How do you grip a patch of loops made largely of oily side chains? The target, a DUF2846 domain-containing protein from Leptospira, presents aromatic and aliphatic groups interspersed with a few charges and exposed backbone. A binder has to cover the nonpolar surface without stranding polar groups.

Target sequence: MTRKISFCILFFVLIGCGASKSKFIRLKKESVEQTSLYLLRPSRVPLAFWKQTIFISKYSGTFQDSAPAFYAKVVLDDGEYIQLNLEEGYYRLNSRDAEKILFLGKNKTYFVDYFLFNEGFFSFPELYFKELNKETAIEFLIDSSHMDRHENSTD

Starting 65-residue minibinder: PNVDDLSMAEKRKIHMIVYRDVRAEMVERGEIPDSDDFNEEALKRALARARRLYEAGELFALLNQ

Backbone model:
């Protein structure tokens, strides 16, 4: 005799084991040998239902080579962030037509906003990278209704 | 009615419907592959179509889909 309670318990267990997105808990401890980069994509606009690709390229140390080399590809969903451990140096962030060049120093933490917005309902969304101060970035990161941790984040 | 009176959820619904429709038409015409990847040209066309529907008084009917 199969018990109805046993089927219900098994069914609830399977449903209850569904995955949930990880959240920001705390800033990753800084390292004297590396830099830490947070890329944030806070949820801002209705035109935000696609994953967005960010290419990260690294310059040679003294800019003697004008072309940076491919370093990483990051795909962020709306309301997602990623933390990366990087070597010190100059980097180019690029997504579609937007780019930002920044220096990442060792034993430091940097925060960059993937700022996607539109001025009106019929406007094509505009995109740029904006460096955030720590206090502003933490406010975005702790807002659990807005920010989920990317699965490949190392924090 | 004004688009500025729509909630974020209502705006998103309209954008998704129009983008989906434009994307499907582009796939049928062989302009792009059938995939879920973001397509910038499809979005440009979708925004233009949404404006035409708004000017024709037909945009908000999409909320009933």
């Amino acid at each position: 005799m199969t018990r109805k309670i046993s089927f219900c318990i098994l069914f609830f267990v399977l449903i209850g084991c569904g995955a949930s997105k990880s959240k920001f808990i705390r800033l990753k401890k800084e390292s004297v040998e590396q830099t830490s980069l947070y890329l944030l994509r806070p949820s801002r606009v209705p035109l935000a239902f696609w994953k967005q690709t960010i290419f990260i390229s690294k310059y040679s140390g003294t800019f003697q080579d004008s072309a940076p080399a491919f370093y990483a590809k990051v795909v962020l969903d709306d309301g997602e962030y990623i933390q990366l451990n990087l070597e010190e140096g100059y980097y180019r962030l690029n997504s579609r037509d937007a780019e930002k060049i920044l220096f990442l120093g060792k034993n430091k933490t940097y925060f960059v906003d993937y700022f996607l917005f539109n001025e009106g309902f019929f406007s094509f969304p505009e995109l740029y990278f904006k460096e955030l101060n720590k206090e502003t970035a933490i406010e975005f990161l702790i807002d659990s209704s807005h920010m989920d941790r990317h699965e490949n984040s190392t924090d | 009615p004004n688009v500025d009176d729509l909630s974020m959820a209502e705006k998103r619904k309209i954008h998704m419907i129009v983008y989906r429709d434009v994307r499907a038409e582009m796939v049928e015409r062989g302009e792009i592959p059938d995939s879920d990847d973001f397509n910038e040209e499809a979005l440009k066309r979708a925004l233009a179509r949404a404006r035409r529907l708004y000017e024709a008084g037909e945009l908000f009917a999409l909320l009933n889909q």

All structures and binding changes here are computed predictions, not experimental observations. Each design makes one edit to the running best, and an edit is carried forward only where stated.

## Design 1: K11->L

Problem: Binder K11, in helix 1, lies against target P46 and F121. What does leucine do here?

Solution: Computed binding goes down sharply. Leucine touches the same residues, but binder V3 loses target F122, and binder R12 loses its hydrogen bond to the target V45 backbone. Lysine may help position its neighbours.

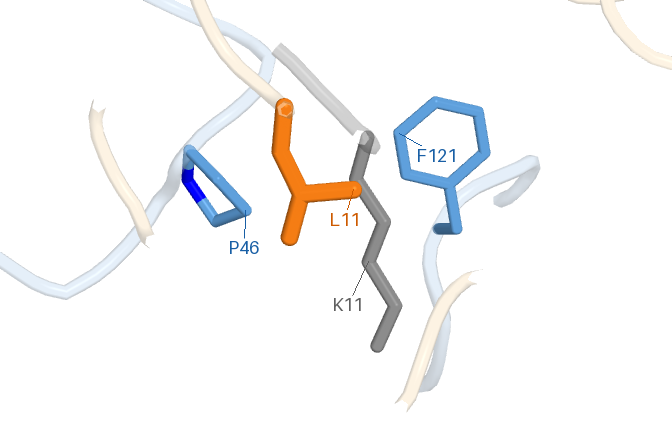
K11->L, with the old side chain gray, the new one orange, and target P46 and F121 blue. Throughout, dashed lines are the polar contacts of just the one model drawn; some don't hold up in repeat predictions, and the text doesn't count them.

## Design 2: Y54->F

Problem: Binder Y54, in helix 2, rests on target F122. Does its hydroxyl matter?

Solution: Removing it is predicted to be neutral. Phenylalanine still meets F122, suggesting that the ring does the work.

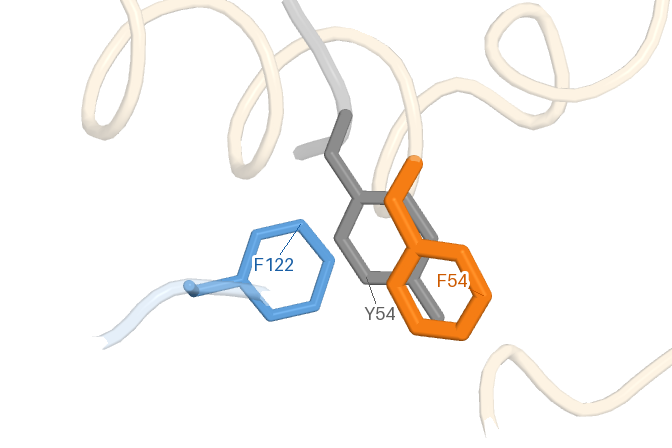
Y54->F beside target F122.

## Design 3: R51->Y

Problem: Binder R51, in helix 2, also touches target F122. How does tyrosine compare?

Solution: Computed binding is essentially unchanged. The contact persists, so arginine's long side chain apparently serves as well as a ring.

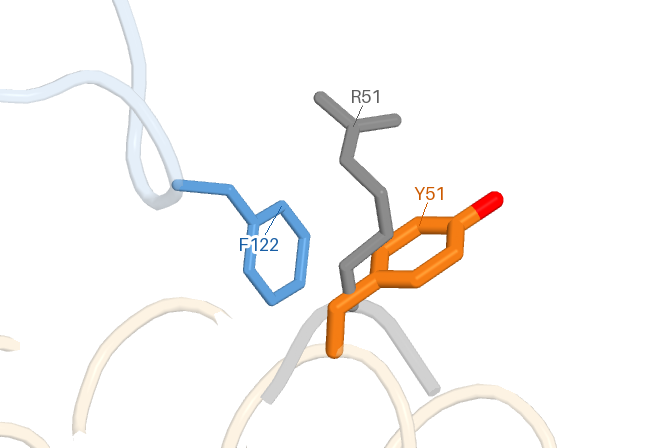
R51->Y beside target F122.

## Design 4: K11->F

Problem: What if binder K11, against target P46 and F121, becomes aromatic?

Solution: The edit is predicted to destabilize the complex. Both contacts remain, but binder R12 again loses its hydrogen bond to target V45. As with leucine, added hydrophobicity seems not to repay the disturbance nearby.

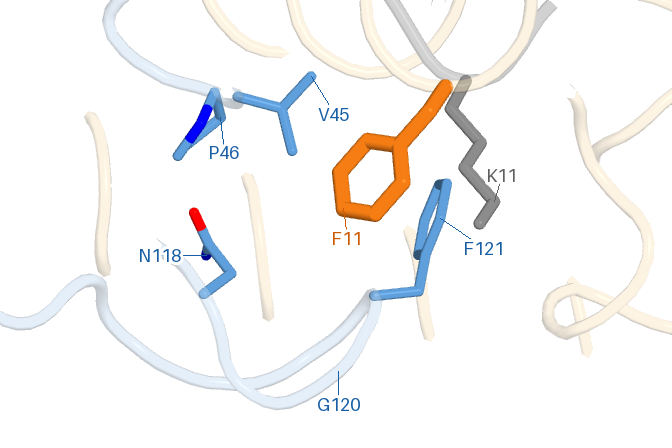
K11->F with target V45, P46 and F121.

## Design 5: H15->F

Problem: Binder H15, in helix 1, touches target P46, L47 and F121 and hydrogen-bonds to the F121 backbone. Can phenylalanine substitute?

Solution: This design is expected to be a weaker binder. The ring meets target P46, F49 and F121 without the hydrogen bond, and binder L6 replaces I14 against F121. A rigid, wholly nonpolar ring may sit poorly beside that backbone.

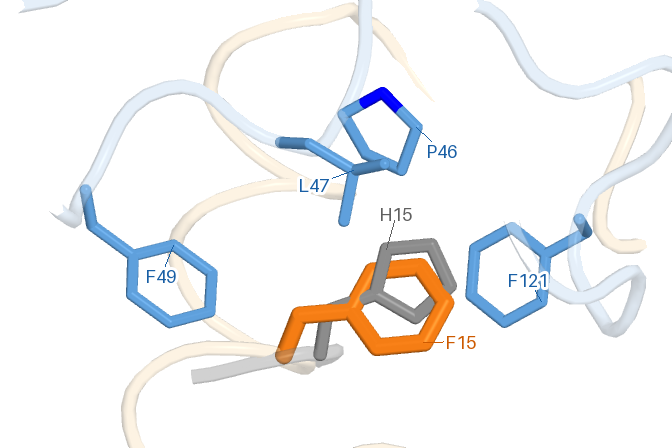
H15->F with target P46, L47, F49 and F121.

## Design 6: H15->L

Problem: How does leucine fare in place of binder H15, with its hydrogen bond and its contacts to target P46, L47 and F121?

Solution: Computed binding stays about level. Leucine loses the bond but keeps those contacts and adds target F49, while binder R12 hydrogen-bonds to target S43. These gains may offset the loss.

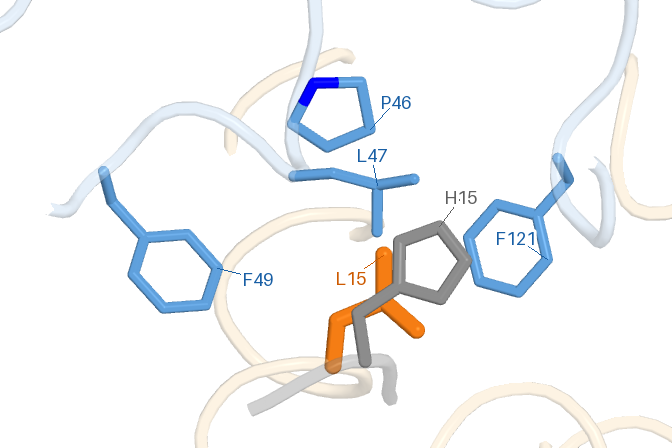
H15->L with target P46, L47, F49 and F121.

## Design 7: L59->F

Problem: Binder L59, in helix 3, contacts target F121 and F122. What happens when another ring joins them?

Solution: The edit is predicted to be deleterious. Phenylalanine touches the same pair, so the contacts offer no explanation; its shape may fit less well.

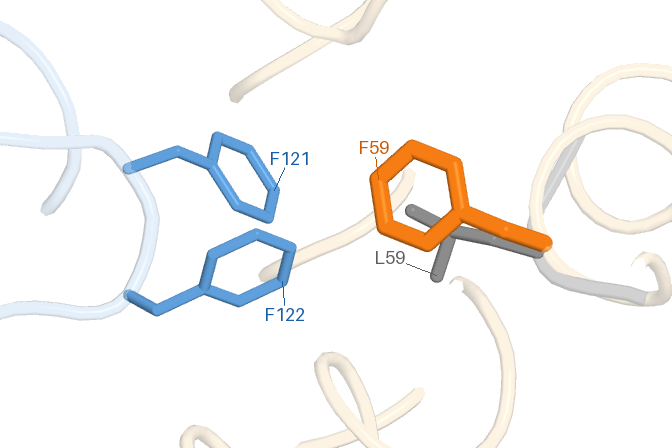
L59->F near target F121 and F122, with the old binder laid onto the new pose.

## Design 8: L47->V

Problem: Binder L47, in helix 2, spans target F122 and F124. What does shortening it do?

Solution: Computed binding goes down. Valine keeps F122 but loses F124, probably for lack of reach.

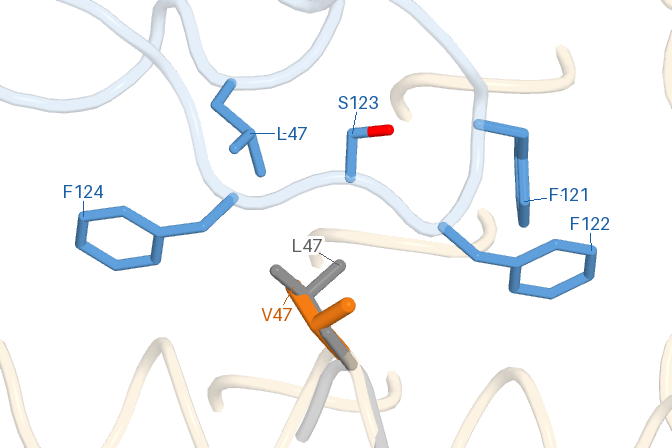
Binder L47->V with target F121, F122 and F124.

## Design 9: A50->F

Problem: Binder A50, in helix 2, offers a methyl group to target F122. How does a much larger side chain compare?

Solution: It is predicted to destabilize the complex greatly. The ring reaches target F121 and F122, but binder L59 loses F122, which suggests crowding.

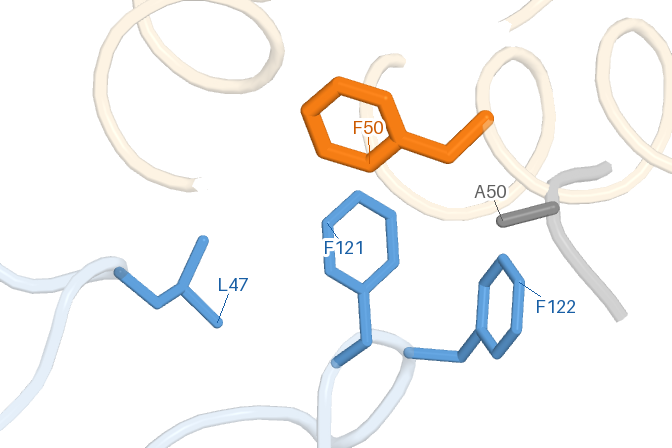
A50->F with target L47, F121 and F122.

## Design 10: L59->N

Problem: What if binder L59, against target F121 and F122, keeps roughly its size but turns polar?

Solution: Computed binding goes down steeply. Asparagine makes no lasting target contact, although binder R12 gains a hydrogen bond to target S43. An amide is probably a poor cover for these rings.

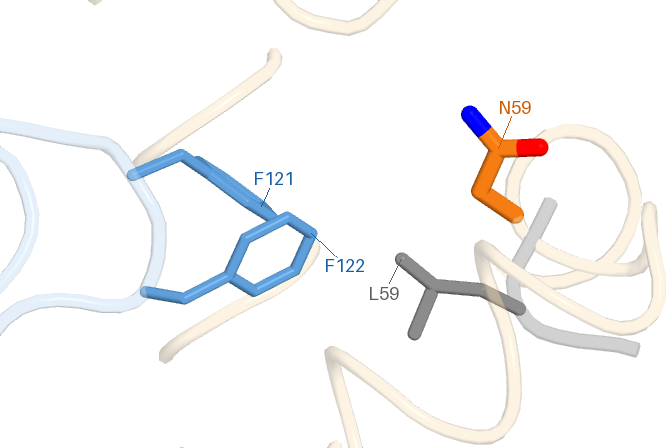
L59->N with target F121 and F122.

## Design 11: M16->W

Problem: Binder M16, in helix 1, leans on target F49. What does tryptophan do here?

Solution: It is predicted to stabilize the complex, and this design becomes the running best. The indole reaches target F49 and W50, plausibly burying more nonpolar surface. Nearby contacts also shift, with binder R12 moving its hydrogen bond from the backbone of target V45 to that of R44.

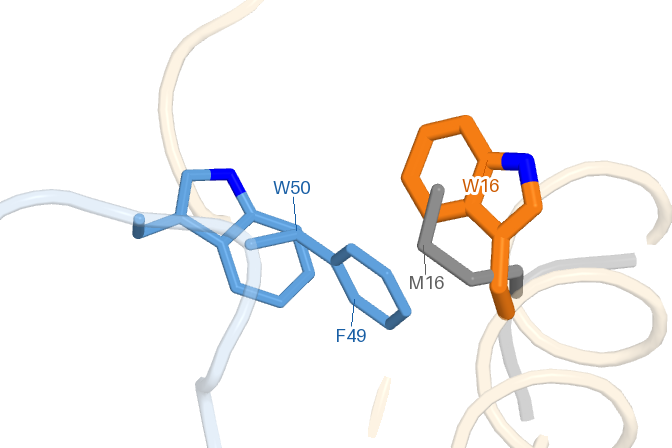
M16->W with target F49 and W50.

## Design 12: W16->E

Problem: Binder W16 now covers target F49 and W50. How does glutamate compare?

Solution: A weaker binder is expected. Glutamate touches only F49, and binder R12 loses its bond to target R44. A smaller, charged group likely suits this aromatic patch less well.

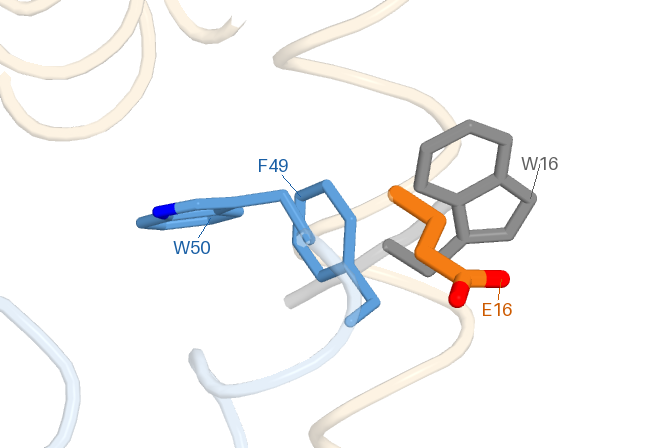
W16->E with target F49 and W50.

## Design 13: D37->E

Problem: Binder D37, in a loop, only grazes target W50. Does an extra methylene matter?

Solution: The edit is predicted to be deleterious. Glutamate has no persistent target contact, and helix 1 contacts rearrange, costing binder R12 its bond to target R44. The local contacts do not explain this result.

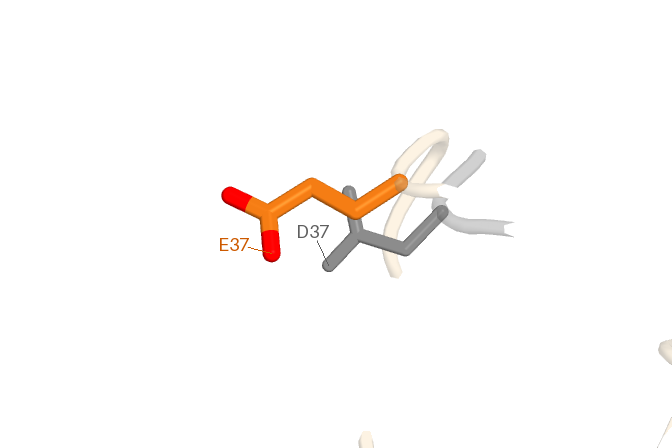
D37->E, with no target residue close enough to draw.

## Design 14: R12->Y

Problem: Binder R12, in helix 1, touches target V45, A48 and F49, hydrogen-bonds to the R44 backbone and forms a salt bridge with D78. What does tyrosine bring?

Solution: Computed binding goes far down. Tyrosine lies against target V45, P46 and A48 but makes neither polar interaction. Losing the charge pair is a likely cause.

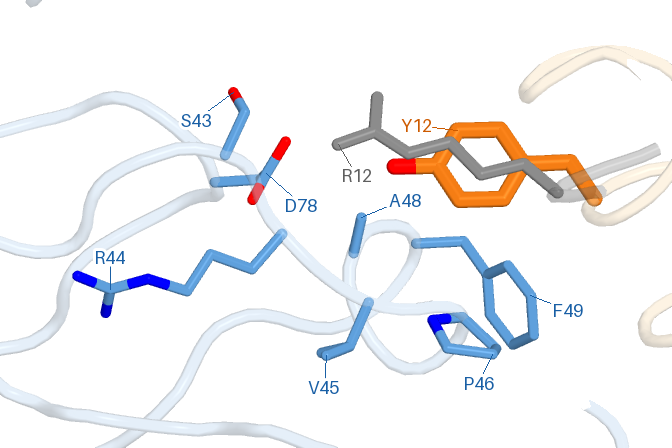
R12->Y with target R44, V45, P46, A48 and D78.

## Design 15: M8->Q

Problem: Binder M8, in helix 1, now rests against target S43 and R44. Does glutamine suit these polar neighbours?

Solution: The edit is predicted to destabilize the complex. Glutamine merely brushes target V45, binder R12 loses its bond to target R44, and binder W16 loses target W50. Methionine's nonpolar chain may help seat the helix.

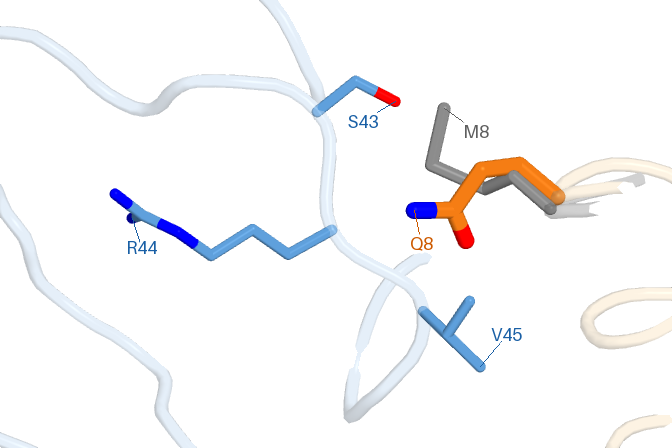
M8->Q with target S43, R44 and V45.

## Design 16: H15->Y

Problem: Binder H15 now touches target F121 and hydrogen-bonds to its backbone. What happens with tyrosine?

Solution: The edit is predicted to be beneficial and joins W16 in the running best. Tyrosine keeps both interactions, adds target V45, P46 and F49, and hydrogen-bonds to target N118. Its hydroxyl may supply what phenylalanine lacks, though that comparison is imperfect because the phenylalanine design has M16.

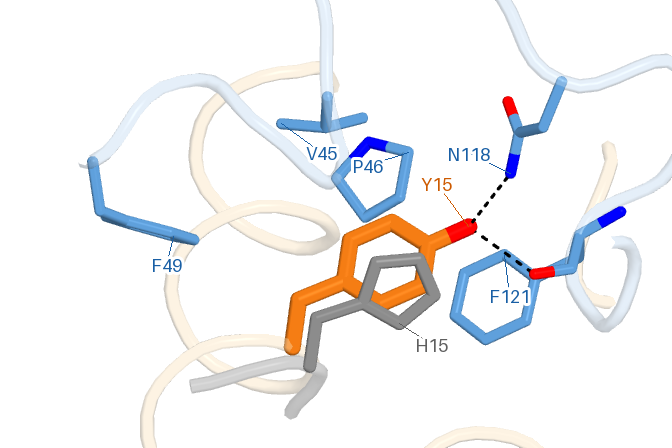
H15->Y with target V45, P46, F49, N118 and F121.

## Design 17: L47->I

Problem: Binder L47 still spans target F122 and F124. Is its isomer interchangeable with it?

Solution: This design is expected to be a much weaker binder. Isoleucine keeps both contacts, but hydrogen bonds from binder Y15 to target N118 and from the binder D36 backbone to target W50 disappear. Branching next to the backbone, shared with valine, may fit this helical position poorly.

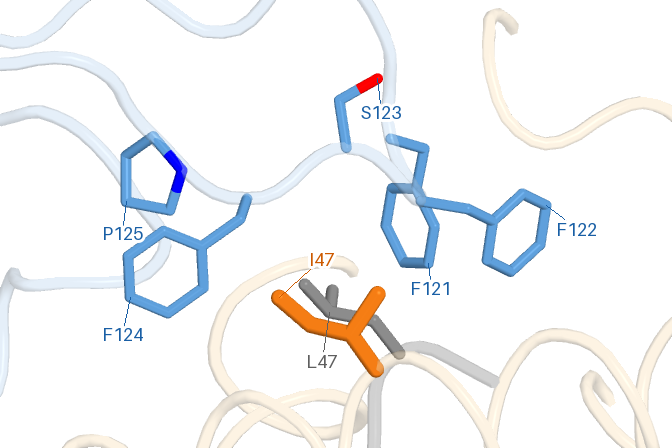
Binder L47->I with target F122, F124 and P125.

## What the predictions favor

The overall best is design 16, which carries M16->W and H15->Y and is predicted to bind far better than the start.

Final sequence: PNVDDLSMAEKRKIYWIVYRDVRAEMVERGEIPDSDDFNEEALKRALARARRLYEAGELFALLNQ

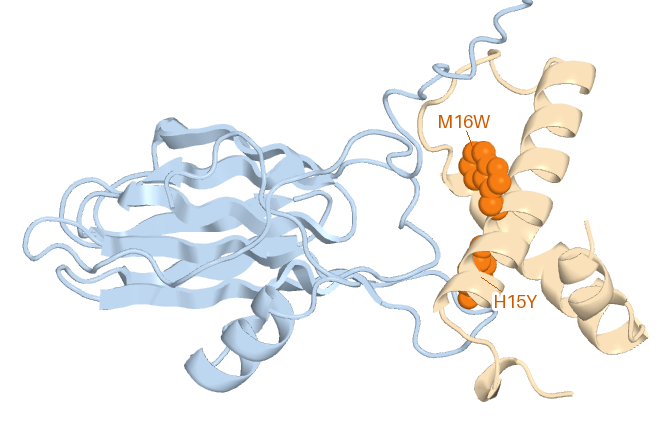
The final complex, with the target pale blue, the binder pale orange, and the M16->W and H15->Y side chains as orange spheres.

In binder helix 1, the predictions favor a broad aromatic at 16 against target F49, a hydrogen-bonding ring at 15 beside target N118 and F121, and arginine at 12 opposite target D78. Binder M8 and K11 fare better than the replacements tried.

Around target F121, F122 and F124, they favor compact nonpolar shapes: leucine at binder positions 47 and 59, and alanine at 50. Binder positions 51 and 54 tolerate the aromatic substitutions tested.

On the binder, the predictions argue against extra bulk at 50 or 59, beta branching at 47, leucine or phenylalanine at 11, amides at 8 or 59, and glutamate at 16 or 37. Even this oily site appears to reward hydrophobic surface only where its shape fits and nearby polar groups keep suitable partners.